User: How can a nanobody grip a mostly helical surface where greasy side chains lie among charged and polar ones, which are costly to bury without partners? The target is a Roadblock/LAMTOR2 domain-containing protein from an Acidobacteriota bacterium.

Target: MISGDKSVFDQILNSIKEKDLGFDNILIVDSDGIIIEKLDTHESDDTIAAECAGLFKETNRLSDEVALGETAFVQIQFSDKNLLISHVGKGYLMIGVQGDDRQLARSKFWLKVKSIQSLCIIES

Starting nanobody: QVQLQESGGGLVQAGGSLRLSCAASGSDLNILFQDWDRQAPGKQRELVATIVSNGKAFYADSVKGRFTISRDNAKNTVYLQMNSLKPEDTAVYYCNAAVRGRSGRFGFYWGQGTQVTVSS

This is the structural model for those sequences.
């Protein structure tokens, strides 16, 4: 059965692609680190999904220890690329791999907007 | 199946206000989120505001503090209250909606748009 949820996630990711924000890829990942949908196919996709899910859990473990609240967004700047992790809700993540960071603020904004919309789909 | 009809556009002086409405009609209206977008001549279409089914709203930086999106669930109507309008707000405003059918299929729907013109 082709899920209507998959089709809508595809549209959500393509709406970000159309803004030309410098993303090399964008993934939607469930709470177990499994890719639900992705904008493009790269060799490292499964590794990025699993490692980001693990990292997100560690940030929540830190927050539980010192009462910082739920992790909402993680930004990691590497020398060559940025990794942006938006919490969709219920442990689901929207992960952006970005090579061109000249539009980083817009990128964060759009990932958050599309995360809110994605949560509505998941909860529906 | 779902039809969206925008209204409330028009000509207004800078500093003025307008309220846009977007009425949704059709069967099986399980609306998950609704957006207001706008497109000025020669420009790309941009998000103005979005509202999700639980009432949470998100706004573009260019309109924060001036525009308010709201929804009347009884009427299946979303509103955009636009205050302190600037000439830069001149655009065609479109509403759109993401709707889930009973089969689990999703559809995205757009209205025809309503013109807003802000004179200096």
């Amino acid at each position: 059965m082709i899920s209507g949820d998959k089709s809508v996630f595809d549209q959500i990711l393509n709406s970000i692609k159309e803004k030309d924000l410098g993303f090399d890829n964008i993934l939607i990942v469930d709470s177990d680190g499994i890719i639900i949908e992705k904008l493009d196919t790269h060799e490292s996709d499964d590794t990025i999904a699993a490692e980001c899910a693990g990292l997100f859990k560690e940030t929540n473990r830190l927050s539980d220890e010192v009462a910082l609240g739920e992790t909402a967004f993680v930004q990691i700047q590497f020398s060559d690329k940025n990794l942006l992790i938006s919490h969709v809700g219920k442990g689901y993540l929207m992960i952006g791999v970005q090579g061109d960071d000249r539009q980083l603020a817009r990128s964060k904004f759009w990932l958050k907007v599309k995360s809110i919309q994605s949560l509505c789909i998941i909860e529906s | 199946q779902v039809q969206l009809q925008e209204s409330g556009g028009g000509l207004v002086q800078a500093g003025g206000s307008l309220r846009l409405s977007c009425a949704a009609s059709g069967s099986d209206l399980n609306i998950l989120f609704q957006d207001w977008d706008r497109q000025a001549p020669g420009k790309q279409r941009e998000l103005v505001a979005t509202i999700v089914s639980n009432g949470k709203a998100f706004y573009a930086d260019s309109v924060k503090g001036r525009f308010t999106i709201s929804r009347d669930n009884a009427k299946n109507t979303v509103y955009l209250q636009m205050n302190s309008l600037k000439p830069e707000d001149t655009a065609v405003y479109y509403c759109n909606a993401a709707v889930r059918g009973r089969s689990g299929r999703f559809g995205f729907y757009w209205g025809q748009g309503t013109q807003v013109t802000v004179s200096s």

Advisor: It has to match both shape and polarity. All structures and binding outcomes here are computed, not measured. Numbering runs sequentially along each chain, without an antibody scheme, and every change is in the binder.

User: What do Val52Leu in CDR2 and Gly107Pro in CDR3 do?

Advisor: Val52 rests against target Ile116 and Cys120, while Gly107 has no steady partner. The design is predicted to bind much better and becomes the running best. Leu52 only grazes target Ile116 and Gln117, and Pro107 target Gln11, but the pose shifts: binder Asp35 and Asp37 gain salt bridges to target Lys114 and Lys19, respectively. That pairing may explain the gain, though neither change is isolated.

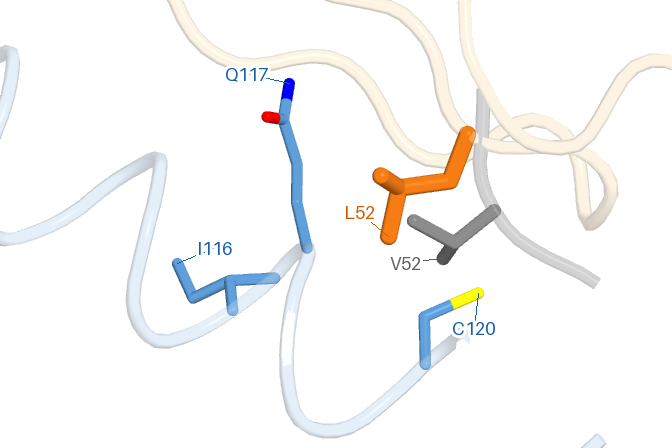
Val52Leu near target Ile116, Gln117 and Cys120, with the old side chain gray, the new one orange and target residues blue. The close-ups each come from a single predicted structure, whose polar contacts are dashed; some don't hold up in repeat predictions, and the text doesn't count them.

User: What about Leu29Phe in CDR1, with Gly101Phe and Phe106Leu in CDR3?

Advisor: Of these, only Phe106 holds the target, at Val8, Gln11, Ile12 and Ile121, with a backbone hydrogen bond to Gln11. The modelled interaction gets much weaker. Leu106 keeps just target Val8 and Ile121, and neither new phenylalanine finds a partner. The pose moves and binder Asp37 loses its salt bridge, which probably adds to the cost.

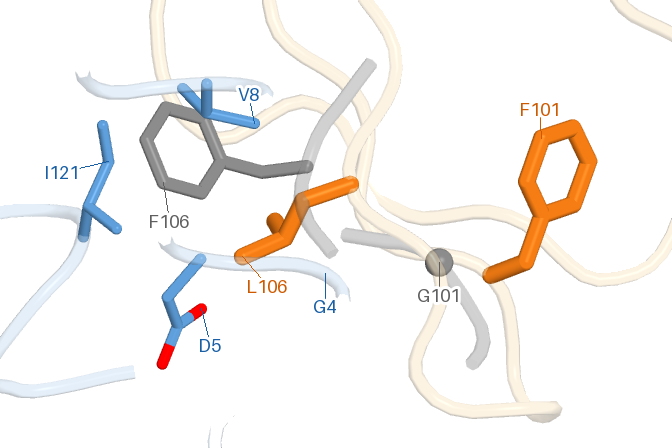
Phe106Leu and Gly101Phe with target Gly4, Asp5, Val8 and Ile121, the old binder laid onto the new pose.

User: And just Gly101Phe and Phe106Leu?

Advisor: Again Gly101 starts without a partner and Phe106 with its broad contact. The calculation strongly disfavors the pair, so the loss does not require Leu29Phe. Leu106 gives up target Gln11 and Ile12, and binder Glu46 loses its salt bridge to target Arg106. In this setting, leucine seems to fill the space less well.

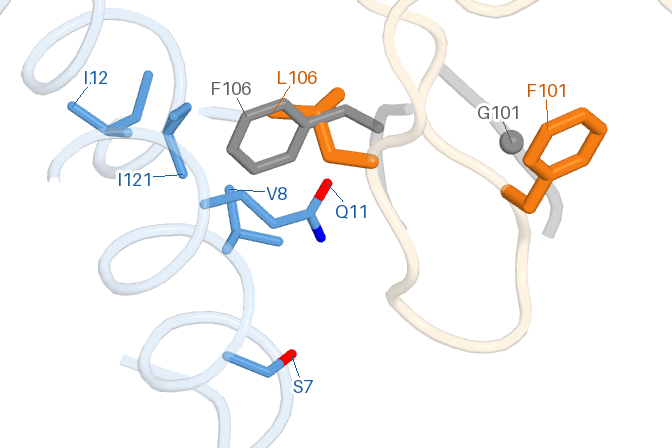
Phe106Leu and Gly101Phe with target Ser7, Val8, Gln11, Ile12 and Ile121.

User: How about Arg100Val and Phe106Ser, both in CDR3?

Advisor: Arg100 hydrogen-bonds to target Ser124 and the backbone of Ile121, a residue Phe106 also covers. This design is predicted to bind much worse. It yields no reliable pose, so blaming the missing hydrogen bonds and ring is only an inference.

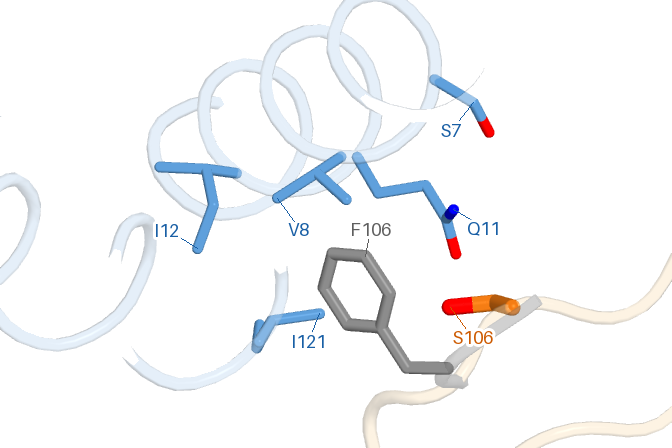
Phe106Ser laid onto the earlier design's pose, near target Val8, Gln11, Ile12 and Ile121.

User: What of Ser53Phe and Phe58Leu in CDR2, plus Phe106Trp?

Advisor: Ser53 brushes target Cys120, Phe58 meets target Ile116, and Phe106 sits as before. The modelled interaction is about unchanged, and the running best stays. Phe53 has no lasting contact, Leu58 reaches target Phe109, Val113 and Ile116, and Trp106 covers target Val8, Gln11 and Ile121. Another large ring appears tolerable, although opposing effects could cancel.

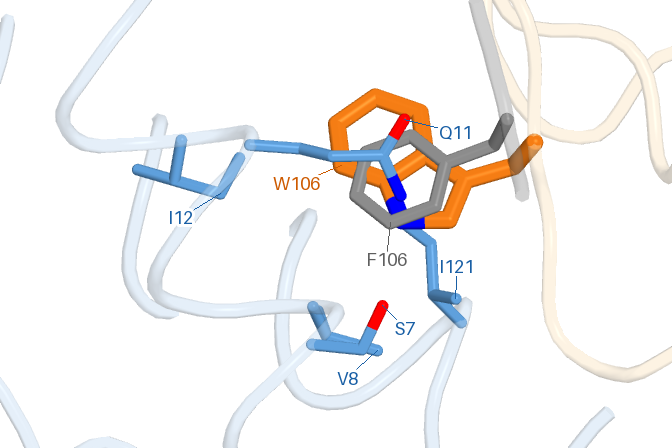
Phe106Trp beside target Val8, Gln11, Ile12 and Ile121.

User: What happens with Leu32Asn and Phe33Leu in CDR1?

Advisor: Both original residues lie against target Ile121, and Phe33 also meets Gln117. Predicted binding is much worse. Asn32 only skims target Ile121, and Leu33 retains Gln117 alone. Uncovering that hydrophobic isoleucine is a plausible cause.

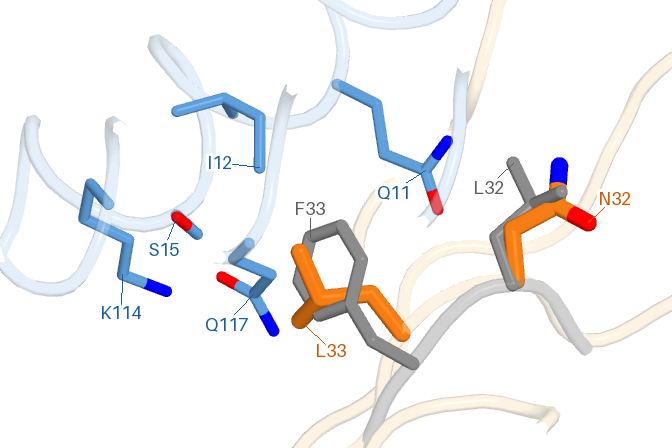
Phe33Leu and Leu32Asn with target Ile12, Ser15, Lys114 and Gln117, the old binder laid onto the new pose.

User: And Phe33Trp with Phe58Ile?

Advisor: Phe33 touches target Gln117 and Ile121, and Phe58 target Ile116. The calculation disfavors this design. The replacements keep those partners, and Ile58 adds target Val113, but binder Asp35 loses its bonds to target Lys114 and Gln117, and binder Leu32 leaves target Ile121. The bulkier tryptophan may displace its neighbors.

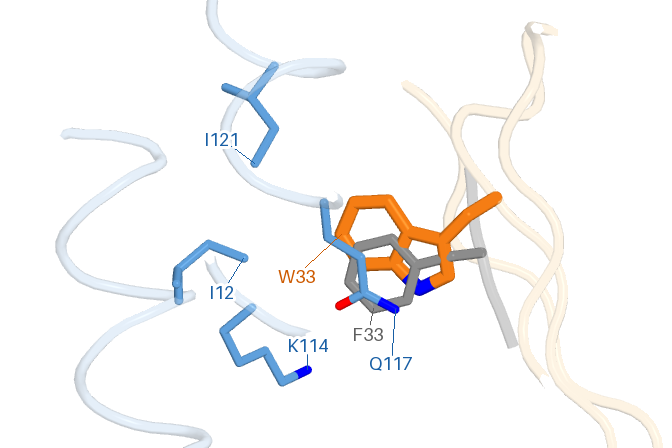
Phe33Trp among target Ile12, Lys114, Gln117 and Ile121.

User: What does Ala98Met in CDR3 do alongside Gly101Phe and Phe106Leu?

Advisor: Ala98 and Gly101 lack steady contacts, while Phe106 spans target Val8, Gln11, Ile12 and Ile121. The modelled interaction gets stronger, and all three changes enter the running best. Met98 reaches target Gln11 and Ile121, Leu106 makes only light contact, and Phe101 makes none. Binder Phe33 gains target Ile12 and Ser15, and binder Asp35 gains a salt bridge to target Lys19. Since the other two changes are disfavored without it, Ala98Met makes the difference, perhaps by covering surface that the ring vacates.

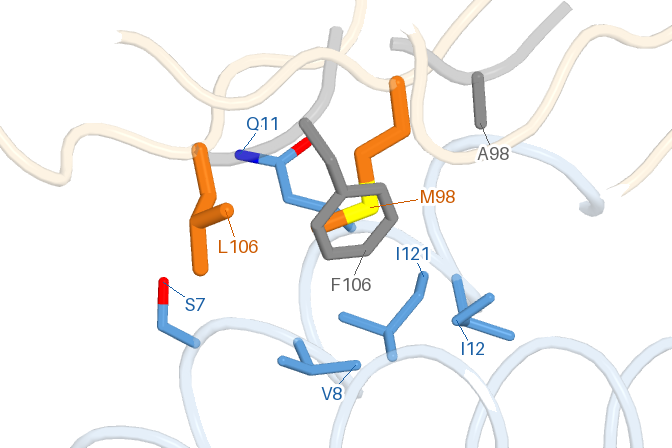
Phe106Leu and Ala98Met with target Val8, Gln11, Ile12 and Ile121.

User: What about Leu32Ile and Met98Asn?

Advisor: Both old side chains contact target Ile121, and Met98 also meets Gln11. The design is strongly disfavored by the calculation. Ile32 adds target Cys120, but Asn98 scarcely reaches methionine's partners, and binder Asp35 loses both salt bridges. A short polar side chain probably cannot replace methionine's flexible nonpolar length.

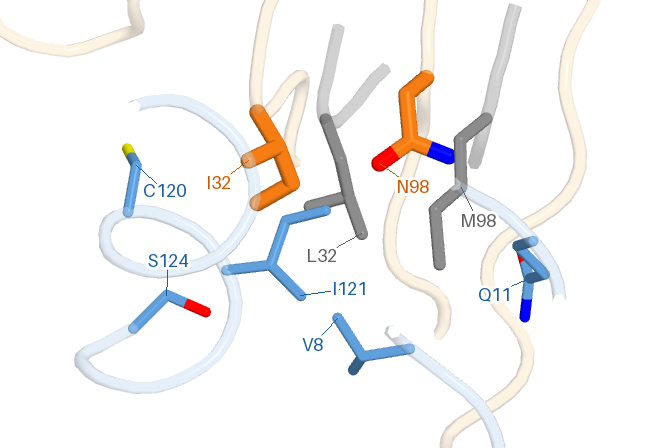
Leu32Ile and Met98Asn near target Gln11, Cys120 and Ile121.

User: And Leu52Val with Arg100Leu?

Advisor: Leu52 lies against target Gln117 and Cys120, and Arg100 hydrogen-bonds to target Ser124. The pair is predicted to bind much worse. Val52 keeps the same partners, whereas Leu100 has none, which points toward the lost arginine without proving it.

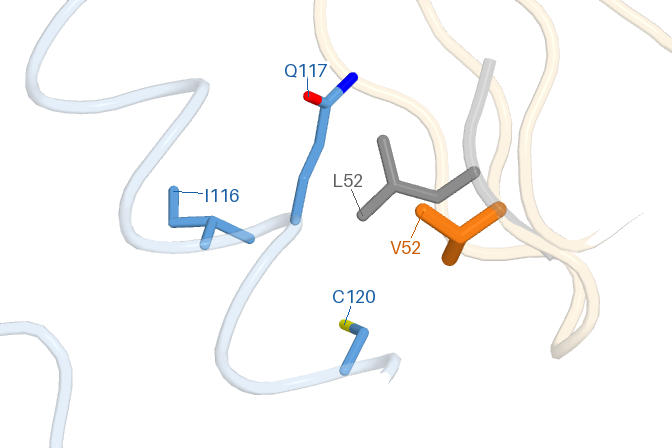
Leu52Val beside target Ile116, Gln117 and Cys120.

User: How do Leu29Phe, Ser53Leu and the CDR3 change Phe108His fare?

Advisor: Leu29 has no regular partner, Ser53 grazes target Cys120, and Phe108 covers target Gln11 and Ser15. The modelled interaction gets weaker. Phe29 stays unengaged, Leu53 brushes target Cys120 and Ser124, and His108 keeps only target Ser15. Reduced coverage may matter, as may the loss of binder Asp35's bridge to target Lys19.

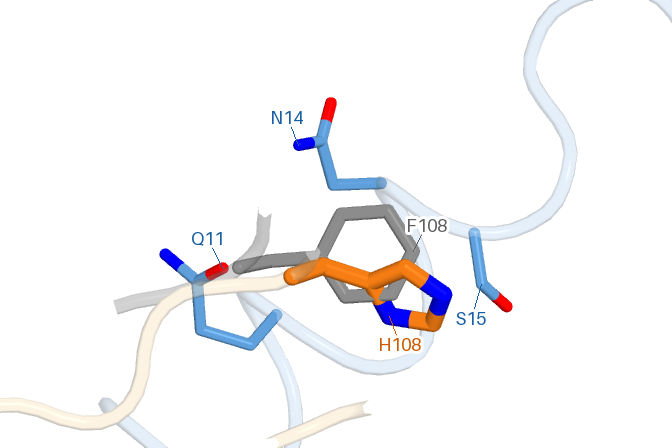
Phe108His near target Gln11, Asn14 and Ser15.

User: What about Leu29Phe with Leu32Met?

Advisor: Leu29 makes no steady contact, and Leu32 leans on target Ile121. The calculation favors this design, making it the running best. Met32 keeps the same partner and Phe29 has none, so their own contacts do not explain the gain. The effect may be indirect: binder Asn96 gains a hydrogen bond to target Lys19, binder Phe108 a backbone hydrogen bond to target Gln11, and binder Leu106 contact with target Ile121.

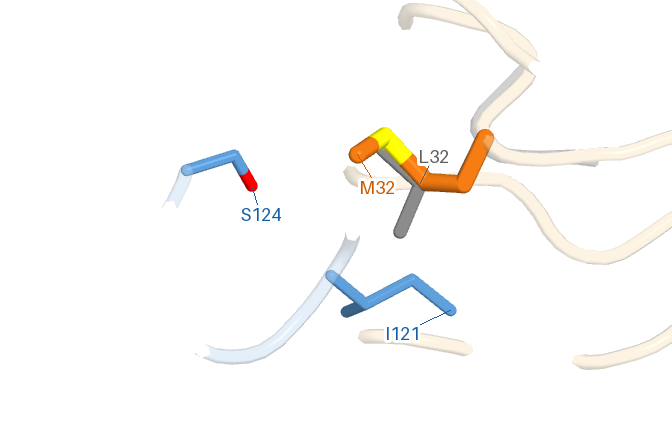
Leu32Met beside target Ile121 and Ser124.

User: What follows from Phe33Thr, Arg100Leu and Phe108Met?

Advisor: Phe33 spans target Ile12, Ser15, Gln117 and Ile121; Arg100 bonds to target Ile121 and Ser124; Phe108 meets target Gln11 and Ser15. The design is predicted to bind worse. Met108 still touches both partners, but Thr33 loses target Ile12 and Ser15, and Leu100 disengages. Shorter reach and missing hydrogen bonds likely both contribute.

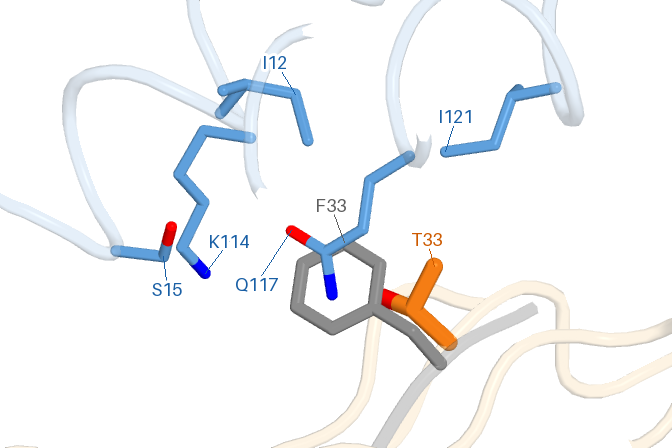
Phe33Thr among target Ile12, Ser15, Gln117 and Ile121.

User: And Phe33Gln, Asn96Met and Phe108Gln?

Advisor: The two rings start with those same contacts, and Asn96 in CDR3 hydrogen-bonds to target Lys19. The modelled interaction gets far weaker. In a shifted pose, Gln33 bonds to target Lys114 and Gln117, while binder Asp35 loses both of them and Lys19. Met96 has no partner, and Gln108 merely skims target Ser15 and Glu18. The new hydrogen bonds apparently cannot repay the lost packing and charge pairing.

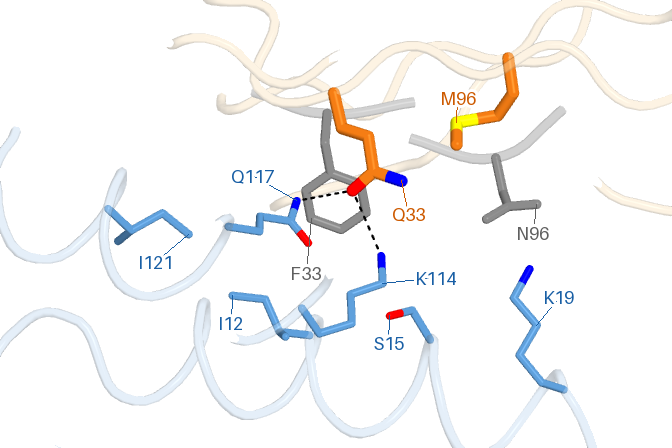
Phe33Gln and Asn96Met with target Ser15, Lys19, Lys114 and Gln117.

User: What about Asp35Tyr in CDR1, with Phe58Leu and Leu106Thr?

Advisor: Asp35 pairs with target Lys19, Lys114 and Gln117; Phe58 covers target Phe109, Val113 and Ile116; Leu106 touches target Ile121. The calculation heavily disfavors the design and gives no trustworthy pose to read. Losing a negative charge between two lysines is the leading suspect, especially as Phe58Leu appears in an earlier neutral design.

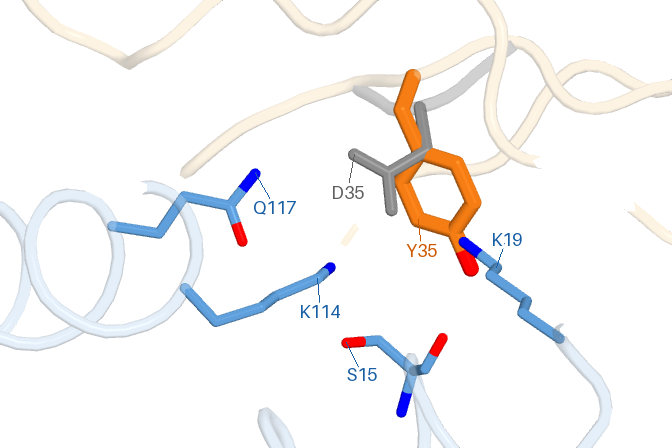
Asp35Tyr laid onto the earlier design's pose, near target Ser15, Lys19, Lys114 and Gln117.

User: How about Arg100Ile with Leu106Phe?

Advisor: Arg100 hydrogen-bonds to target Ile121 and Ser124, and Leu106 rests on that isoleucine. Predicted binding is far worse. Phe106 meets target Ser7, Val8 and Gln11, but Ile100 holds nothing, and binder Asn96 loses target Lys19. The restored ring seems unable to offset the lost polar contacts.

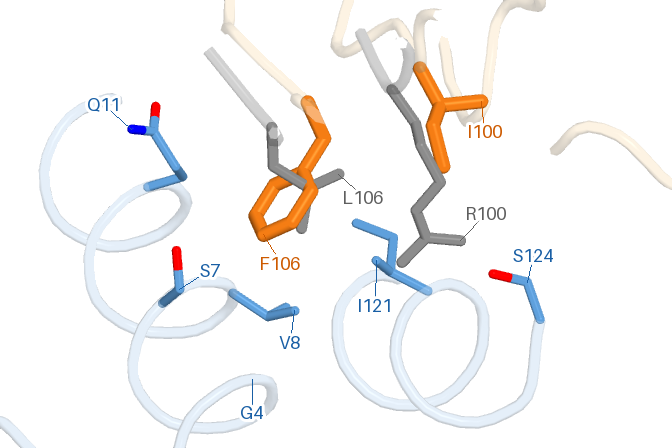
Leu106Phe and Arg100Ile with target Ser7, Val8, Gln11, Ile121 and Ser124.

User: And Tyr59Val in CDR2 with Leu106Asn?

Advisor: Tyr59 lightly touches target Phe109 and Trp110, while Leu106 contacts target Ile121. The modelled interaction weakens. Val59 brushes only target Phe109, Asn106 grazes target Val8, Gln11 and Ile121, and binder Asp35 and Asn96 lose their bonds to target Lys19. Poorer hydrophobic contact may loosen the wider interface.

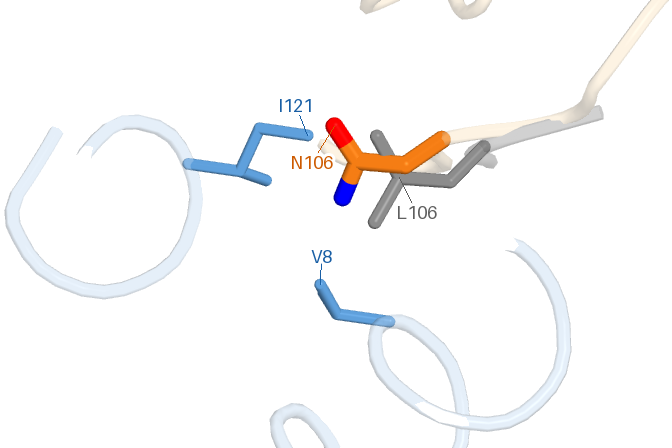
Leu106Asn near target Val8 and Ile121.

User: What do Phe33Asp and Leu106Ser do?

Advisor: Both old residues cover target Ile121, with Phe33 extending to target Ile12, Ser15 and Gln117. The design is predicted to bind much worse. No dependable pose emerges, but small charged or polar groups presumably suit this greasy patch poorly.

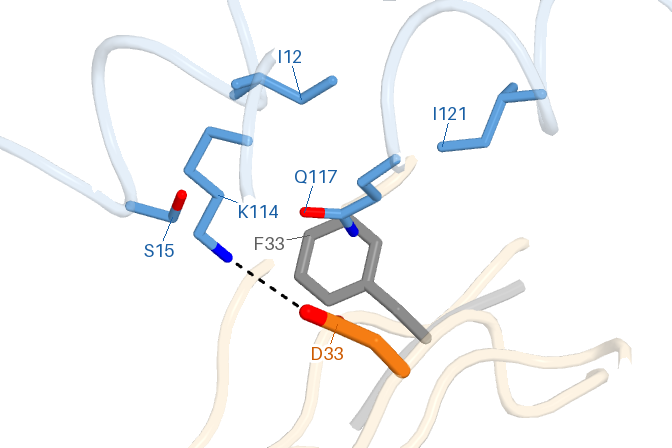
Phe33Asp with target Ile12, Ser15, Lys114, Gln117 and Ile121.

User: Which design is best overall?

Advisor: The one carrying Leu29Phe, Leu32Met, Val52Leu, Ala98Met, Gly101Phe, Phe106Leu and Gly107Pro. It is predicted to bind much better than the start, with a confidently modelled interface.

Final nanobody: QVQLQESGGGLVQAGGSLRLSCAASGSDFNIMFQDWDRQAPGKQRELVATILSNGKAFYADSVKGRFTISRDNAKNTVYLQMNSLKPEDTAVYYCNAMVRFRSGRLPFYWGQGTQVTVSS

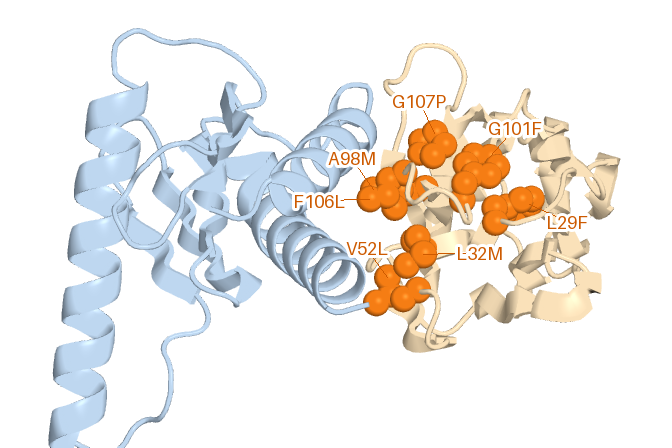
The whole final complex, with the target pale blue, the binder pale orange and side chains that differ from the start as orange spheres.

User: So what does this target want from a binder?

Advisor: The predictions favor hydrophobic cover around target Ile121, supplied by binder Met32, Phe33, Met98 and Leu106. Without Met98, they prefer an aromatic ring at binder position 106. Nonpolar side chains at binder positions 52 and 58 cover the target helix from Phe109 to Cys120, and binder Phe108 covers target Ser15.

They also favor matched polar partners: binder Asp35 between target Lys19 and Lys114, binder Asp37 and Asn96 at target Lys19, and binder Arg100 bonding to target Ser124 and the Ile121 backbone.

Because the changes come in groups, most single-position lessons remain inferences. Still, the predictions argue against replacing binder Phe33, removing Asp35's charge, making position 100 nonpolar, or putting small polar side chains at binder positions 32, 98 and 106.